Mutational analysis of a minibinder against CheW

The target is the purine-binding chemotaxis protein CheW from a Bdellovibrionales bacterium.

Target sequence: MSDSNKNEGEIRQYLGFSLNGQRYGLPIGSVKEISTVAEVTTVPRVPKFVLGVMNLRGKIIPVIDLRVRFEVEVTPFTRDTCIVIVEGIQGEVGLVVDKVEEVLNFVETQVKAPPAMGSEAFMKYVNGIARFNDELVMLVDVQHVMSFQEFQDVLSPTPEEAA

Starting binder sequence: NPSGRTPAQRRLLARIIYQIYEADARRAGRALMDRLKQIREDYLDDPDISDRTYRRLQRRAFDRNEREMREARRFYRRQLREQGLIPPQ

Structure prediction before any mutation:
Amino acid sequence: MSDSNKNEGEIRQYLGFSLNGQRYGLPIGSVKEISTVAEVTTVPRVPKFVLGVMNLRGKIIPVIDLRVRFEVEVTPFTRDTCIVIVEGIQGEVGLVVDKVEEVLNFVETQVKAPPAMGSEAFMKYVNGIARFNDELVMLVDVQHVMSFQEFQDVLSPTPEEAA
Amino acid sequence: NPSGRTPAQRRLLARIIYQIYEADARRAGRALMDRLKQIREDYLDDPDISDRTYRRLQRRAFDRNEREMREARRFYRRQLREQGLIPPQ
């Protein structure tokens, strides 16, 4: 069992990153760019998990804080903090991460169902786990990290009434 | 074109070919991360590197990785077929 499951099938690359000491991965083919947090403009009246928006080549991209979305502790930004721009089903989204660590290689048979942990919301955004160097890596569901309504709420704000 | 192989010998050869593919994939991923780390360090430390140059260098790194992974997969599939270890597609 040990070698056959690891040695067969197409290898898929994942961009490995950390959130508050926990290891995560996302499909490397979905990564468009890695930017700095200095490019984010805050936006009023958005959900707590939204950091703001950024202008990327003339396109307005929502930026979300995965620590809030995954209900893990939020710590101050550091020099390692960056924004990973990914393509999801609703469009491009920026994901704040604590540090990009390394490229991970997994075949499909190395990916297992995520354990029941945390809220149902957490399980909604993590669609697999894999093992790397005796650590668990949580695999993010990039396609569904932000719903259509959430995307619209950030990018199509209600027109302001003159008061 | 090897003839006379036992099923055990065929499985061993397939595993060796897969190990070469795995090594190529690991090399590509390590190289990508090394390039990305260097690009970020240069950008953060050198004010003459523009945002546009930073993004262009990142794109080149991702594109190179895509090419290297495509070449690794092509080698893997070709070797399995040439050695008669999988049926024709």

All structures and binding effects described here are inferred by computation, and none has been observed experimentally.

1. The first variant carries Ala25Gln, in helix 1 of the binder. Ala25 lies against target Ile11, and its backbone hydrogen-bonds to target Asn105. The mutation is predicted to be very harmful, and the starting design remains the running best. Gln25 still meets Ile11, but the Asn105 bond disappears, as does the bond from binder Tyr21 to the Ile11 backbone. The helix probably sits too close to the target here to accommodate a longer side chain.

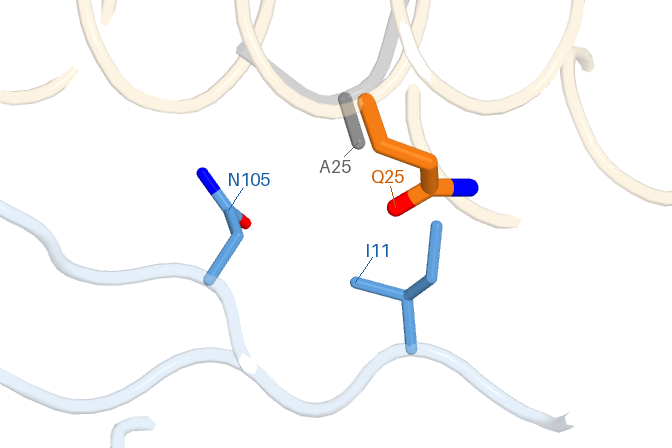
Ala25Gln near target Ile11 and Asn105, with the old side chain in gray, the new one in orange and target residues in blue. Each close-up shows one of several predicted models, with close polar atoms joined by dashes; the description keeps to bonds found in a majority of the models.

2. Leu44Asp replaces a helix 1 residue that rests on target Arg79. Predicted binding is reduced, and the mutation is dropped. Despite its complementary charge, Asp44 makes no stable contact with the target. The neighbouring salt bridge from binder Asp45 to Arg79 is also lost, along with some packing by binder Leu32 and Met33. Leucine may suit the nonpolar stem of the arginine better than a short, charged side chain does.

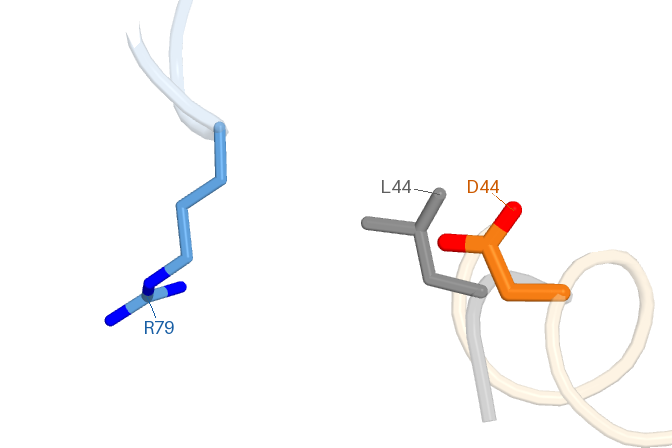
Leu44Asp and target Arg79.

3. This variant combines Ala25Arg with Arg59Lys. Binder Ala25 contacts target Ile11 and Asn105, while Arg59, in helix 2, lies near the like charge of target Arg57. The modelled interface deteriorates sharply, and neither mutation is kept. No reliable binding arrangement emerges. Crowding at position 25 would agree with the glutamine result, although a contribution from Lys59 cannot be excluded.

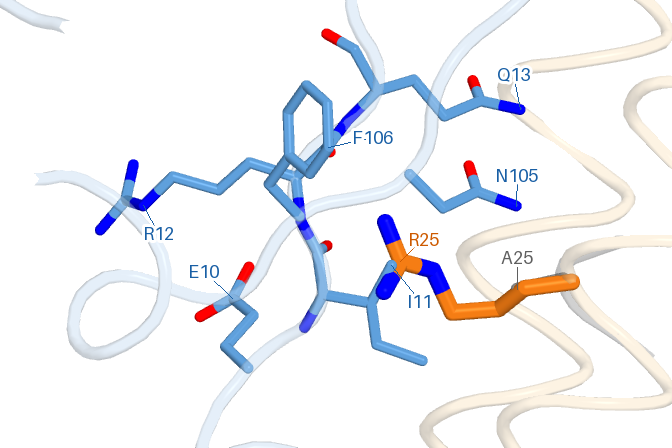
Ala25Arg overlaid on the earlier design's pose, with target residues including Ile11, Gln13 and Asn105.

4. Tyr18Phe and Asn65Tyr alter one residue in each binder helix. Tyr18 packs against target Asn7, Glu8 and Ile11, and Asn65 hydrogen-bonds to target Gln13. The pair is predicted to be harmful and is discarded. Phe18 touches Ile11 and Val107 but leaves the two polar residues, while Tyr65 keeps the Gln13 bond and adds packing on Gln13 and Ile28. Binder Tyr21 gains a hydrogen bond to target Glu10, but binder Ala25 and Leu32 lose their nonpolar contacts. Either the missing hydroxyl at 18 or the added bulk at 65 could have disturbed the fit.

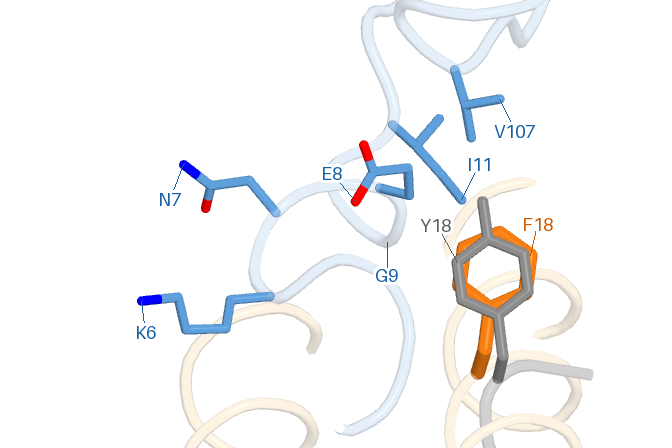
Tyr18Phe among target residues including Asn7, Glu8, Ile11 and Val107.

5. Arg40Asp is paired with Phe62Lys. Arg40, in helix 1, hydrogen-bonds to the backbone of target Arg79 and Thr81, and Phe62, in helix 2, lies on target Ile28 and Val31. Predicted binding is greatly reduced, so the running best stands. The variant cannot be placed on the target with confidence. Aspartate cannot donate hydrogen bonds as arginine does, and lysine brings a charge to a hydrophobic patch, so either change might account for the result.

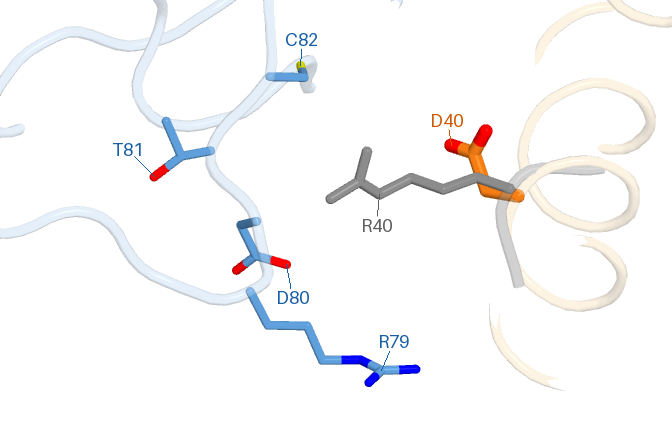
Arg40Asp overlaid on the earlier design's pose, beside target Arg79, Asp80, Thr81 and Cys82.

6. Phe62Ala and Arg77Ala shorten two helix 2 side chains, the ring on target Ile28 and Val31 and the partner in a salt bridge with target Glu10. Together they are predicted to be very harmful, and both are set aside. Again the model finds no dependable binding position. The two variants lacking Phe62 behave alike, which suggests that the ring anchors the helix, though neither tests it alone.

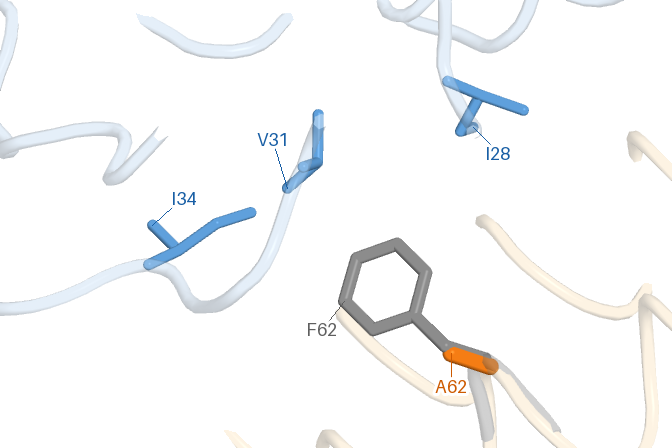
Phe62Ala overlaid on the earlier design's pose, with target Ile28, Val31 and Ile34.

7. Leu32Ile exchanges a helix 1 residue that contacts target Ile28 and Val103 for its isomer. Predicted binding is essentially unchanged, and the running best keeps leucine. Ile32 only grazes the same two residues, and binder Arg59 is no longer close to target Arg57. The position appears to tolerate looser packing by a similar hydrophobic residue, or the eased repulsion may compensate for it.

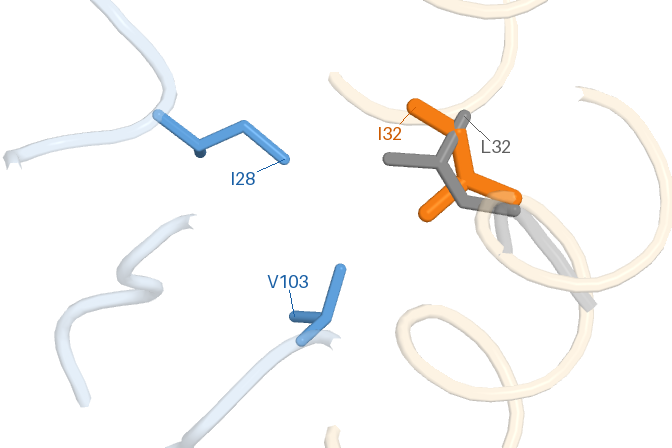
Leu32Ile with target Ile28 and Val103.

8. Met69Glu places an acid in helix 2, where methionine leans on target Gln13. The modelled interface deteriorates severely, and the mutation is not retained. Glu69 still touches Gln13, but the binder shifts on the target, and binder Ala25, Leu32 and Met33 lose contacts with target Ile11, Ile28 and Glu101, respectively. A plausible cause is the cost of partly burying a carboxylate without a positive partner.

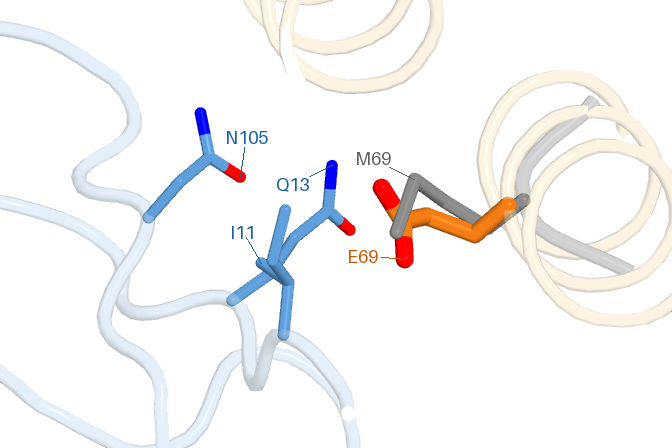
Met69Glu near target Ile11, Gln13 and Asn105.

9. Gln58Thr changes a helix 2 residue that packs on target Ile34 and hydrogen-bonds to its backbone. Predicted binding is improved, and this variant becomes the running best. Thr58 preserves both interactions with a shorter side chain. Binder Leu36 and Tyr54 now also pack on Ile34, and binder Asp51 touches target Glu39. These gains come with the loss of Tyr54's hydrogen bond to Ile34, the salt bridge from binder Asp45 to target Arg79, and binder Met33's contact with target Glu101. The compact threonine probably lets its neighbours close around the isoleucine.

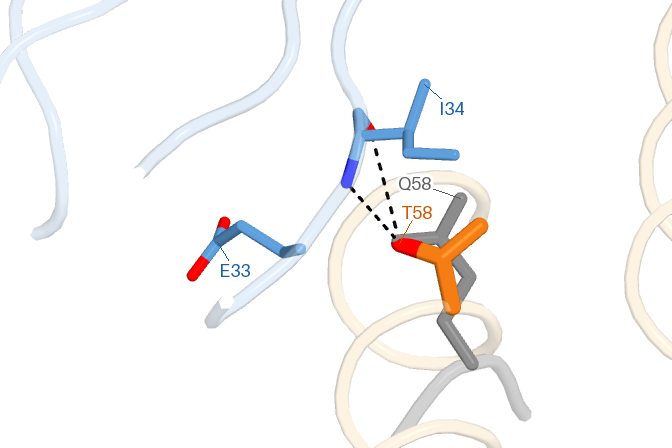
Gln58Thr beside target Glu33 and Ile34.

10. Gly29Tyr adds a ring to helix 1 at a point where glycine just brushes target Gln13 and Val103. The mutation is predicted to be highly harmful, leaving the Thr58 design as the running best. No credible complex is obtained. As at position 25, one helical turn away, the sparse contact probably reflects a close approach with little space for a side chain.

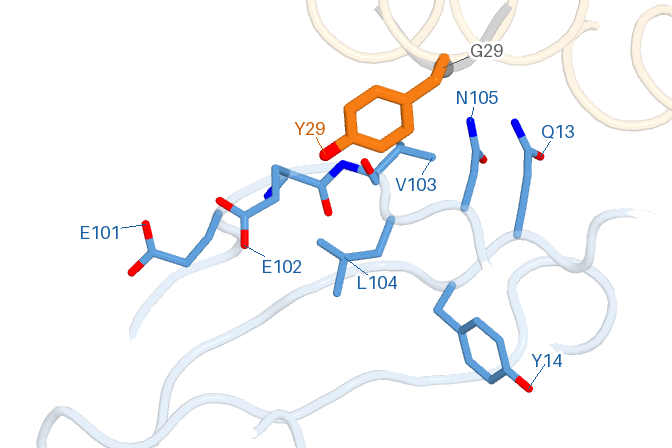
Gly29Tyr overlaid on the earlier design's pose, with target Gln13, Tyr14 and Glu101 through Asn105.

11. The next variant introduces Met33Arg and Arg59Leu. Binder Met33 covers target Val100, Glu102 and Val103. In the running best, binder Arg59 packs and forms a salt bridge with target Glu33, while still lying near target Arg57. The combination is predicted to be harmless but offers no clear gain, and it is not adopted. Arg33 forms a salt bridge with Glu102 and gives up both valines. Leu59 keeps the packing on Glu33 but sheds both the attraction and the repulsion. Elsewhere, binder Tyr18 gains hydrogen bonds to the backbone of target Asn7 and Gly9. The gains and losses seem to cancel.

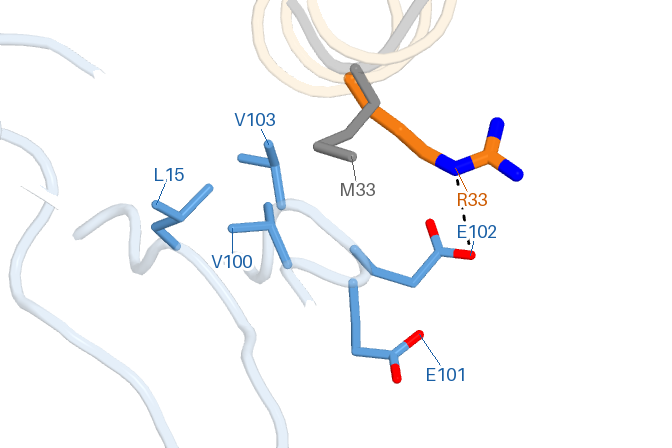
Met33Arg with target Leu15 and Val100 through Val103.

12. Tyr18His substitutes a smaller ring in helix 1, where tyrosine now contacts target Asn7, Glu8, Ile11 and Val107. The modelled interface improves, and His18 joins Thr58 in the running best. The histidine packs on Glu8, Gly9 and Ile11 and hydrogen-bonds to the Gly9 backbone. A compact polar ring may fit this target loop better than tyrosine or phenylalanine. The bond alone may not explain the gain, since Tyr18 also reaches Gly9 in variant 11.

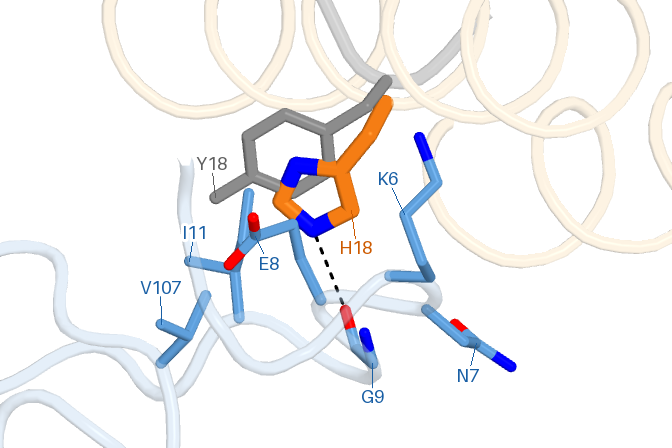
Tyr18His among target residues including Glu8, Gly9 and Ile11.

13. Arg73Tyr and Leu80Arg both lie in helix 2. Arg73 rests against target Glu10, whereas Leu80 has no persistent contact with the target. The pair is predicted to be helpful, and both mutations enter the running best. Tyr73 maintains the packing on Glu10, Arg80 lightly touches target Ser4 and Glu8, and binder Arg77 loses its salt bridge to Glu10. These contacts do not readily explain the improvement, and neither mutation can be credited separately.

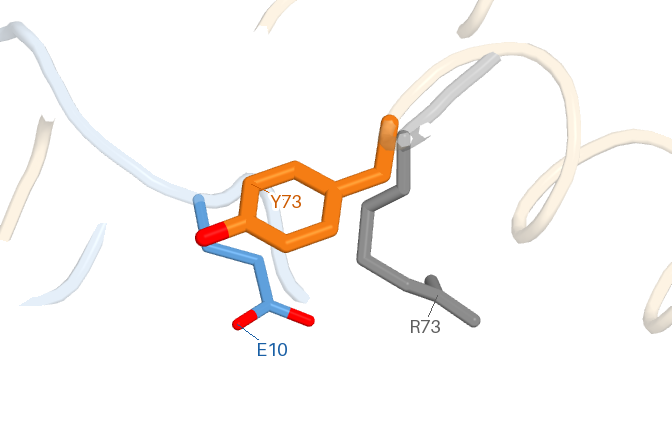
Arg73Tyr and target Glu10.

14. Arg11Tyr affects a residue near the start of helix 1 that makes only marginal contact with target Asp3. Predicted binding is drastically reduced, and Arg11 stays. The model gives no trustworthy placement for this variant. So small a contact does not explain so large an effect, although the positive charge could matter near the target's acidic N-terminal segment.

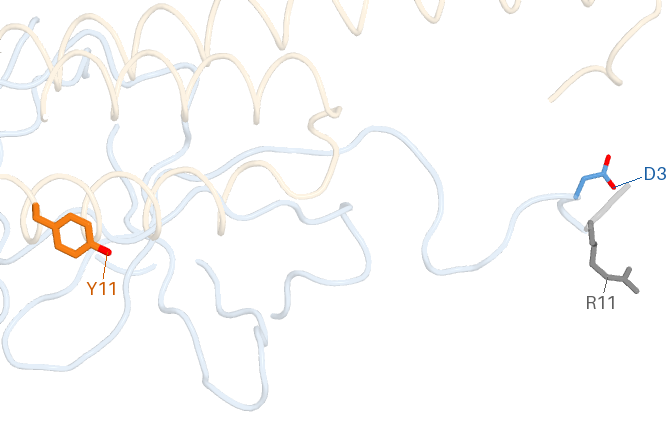
Arg11Tyr overlaid on the earlier design's pose, with target Asp3.

15. His18Leu is combined with Arg59Met. Binder His18 packs on target Glu8, Gly9 and Ile11 and bonds to the Gly9 backbone, while binder Arg59 forms a salt bridge with target Glu33 close to target Arg57. The modelled interface deteriorates greatly, and the running best is unchanged. The binding arrangement becomes too uncertain to describe. Leucine cannot reproduce the histidine's hydrogen bond, and variant 11 tolerates a nonpolar residue at 59, so position 18 is the likelier cause, though it is not isolated here.

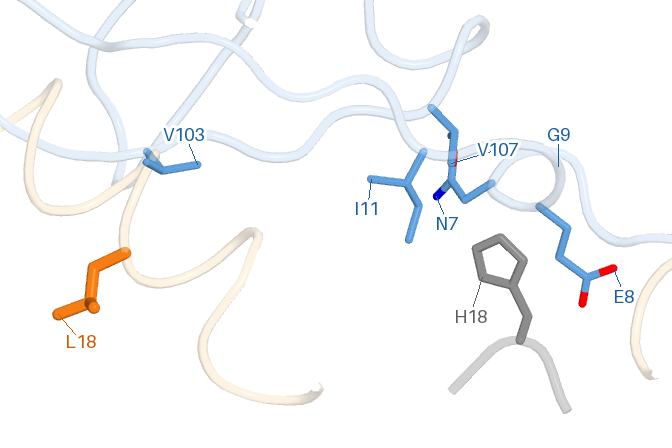
His18Leu overlaid on the earlier design's pose, with target residues including Glu8, Gly9 and Ile11.

The best design overall is variant 13, which carries Tyr18His, Gln58Thr, Arg73Tyr and Leu80Arg. Its predicted binding is greatly improved over the starting design, and its interface is modelled with confidence.

Final binder sequence: NPSGRTPAQRRLLARIIHQIYEADARRAGRALMDRLKQIREDYLDDPDISDRTYRRLTRRAFDRNEREMREAYRFYRRQRREQGLIPPQ

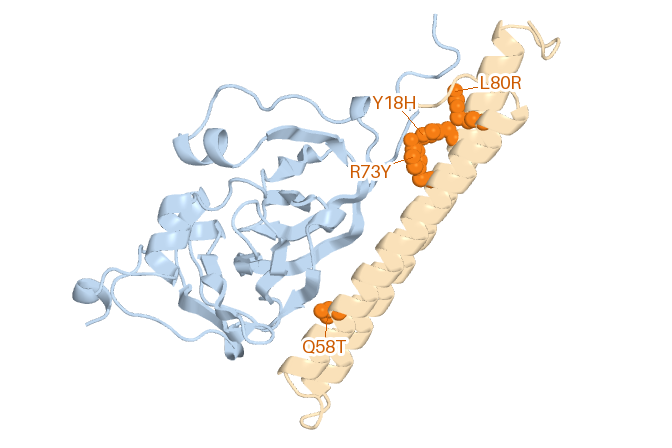
The final complex, with the target in pale blue, the binder in pale orange and side chains that differ from the start as orange spheres.

For this target, the predictions favor a binder that covers the hydrophobic residues while offering polar groups to the backbone beside them. At target Glu8 to Ile11, they favor a small hydrogen-bonding ring at binder position 18, with Tyr21, Glu22 and Ala25 gathered around Ile11. At target Ile34, they favor a short polar residue, Thr58, flanked by Leu36 and Tyr54. Binder Phe62 supplies a large nonpolar surface for target Leu15, Ile28, Val31 and Ile34, and binder Leu32 and Met33 cover target Val103, with some tolerance for substitution. The neutral binder residues Asn65 and Met69 meet target Gln13. Binder Arg10, Arg55 and Arg59 pair with the target's acids Asp3, Glu33 and Glu39, and Tyr73 and Arg80 are favored as a pair.

The predictions argue against large side chains at binder positions 25 and 29, acids at 44 and 69, and tyrosine in place of Arg11. Less certainly, because the evidence comes from double mutations, they also disfavor removing the ring at 62 or placing a purely nonpolar residue at 18.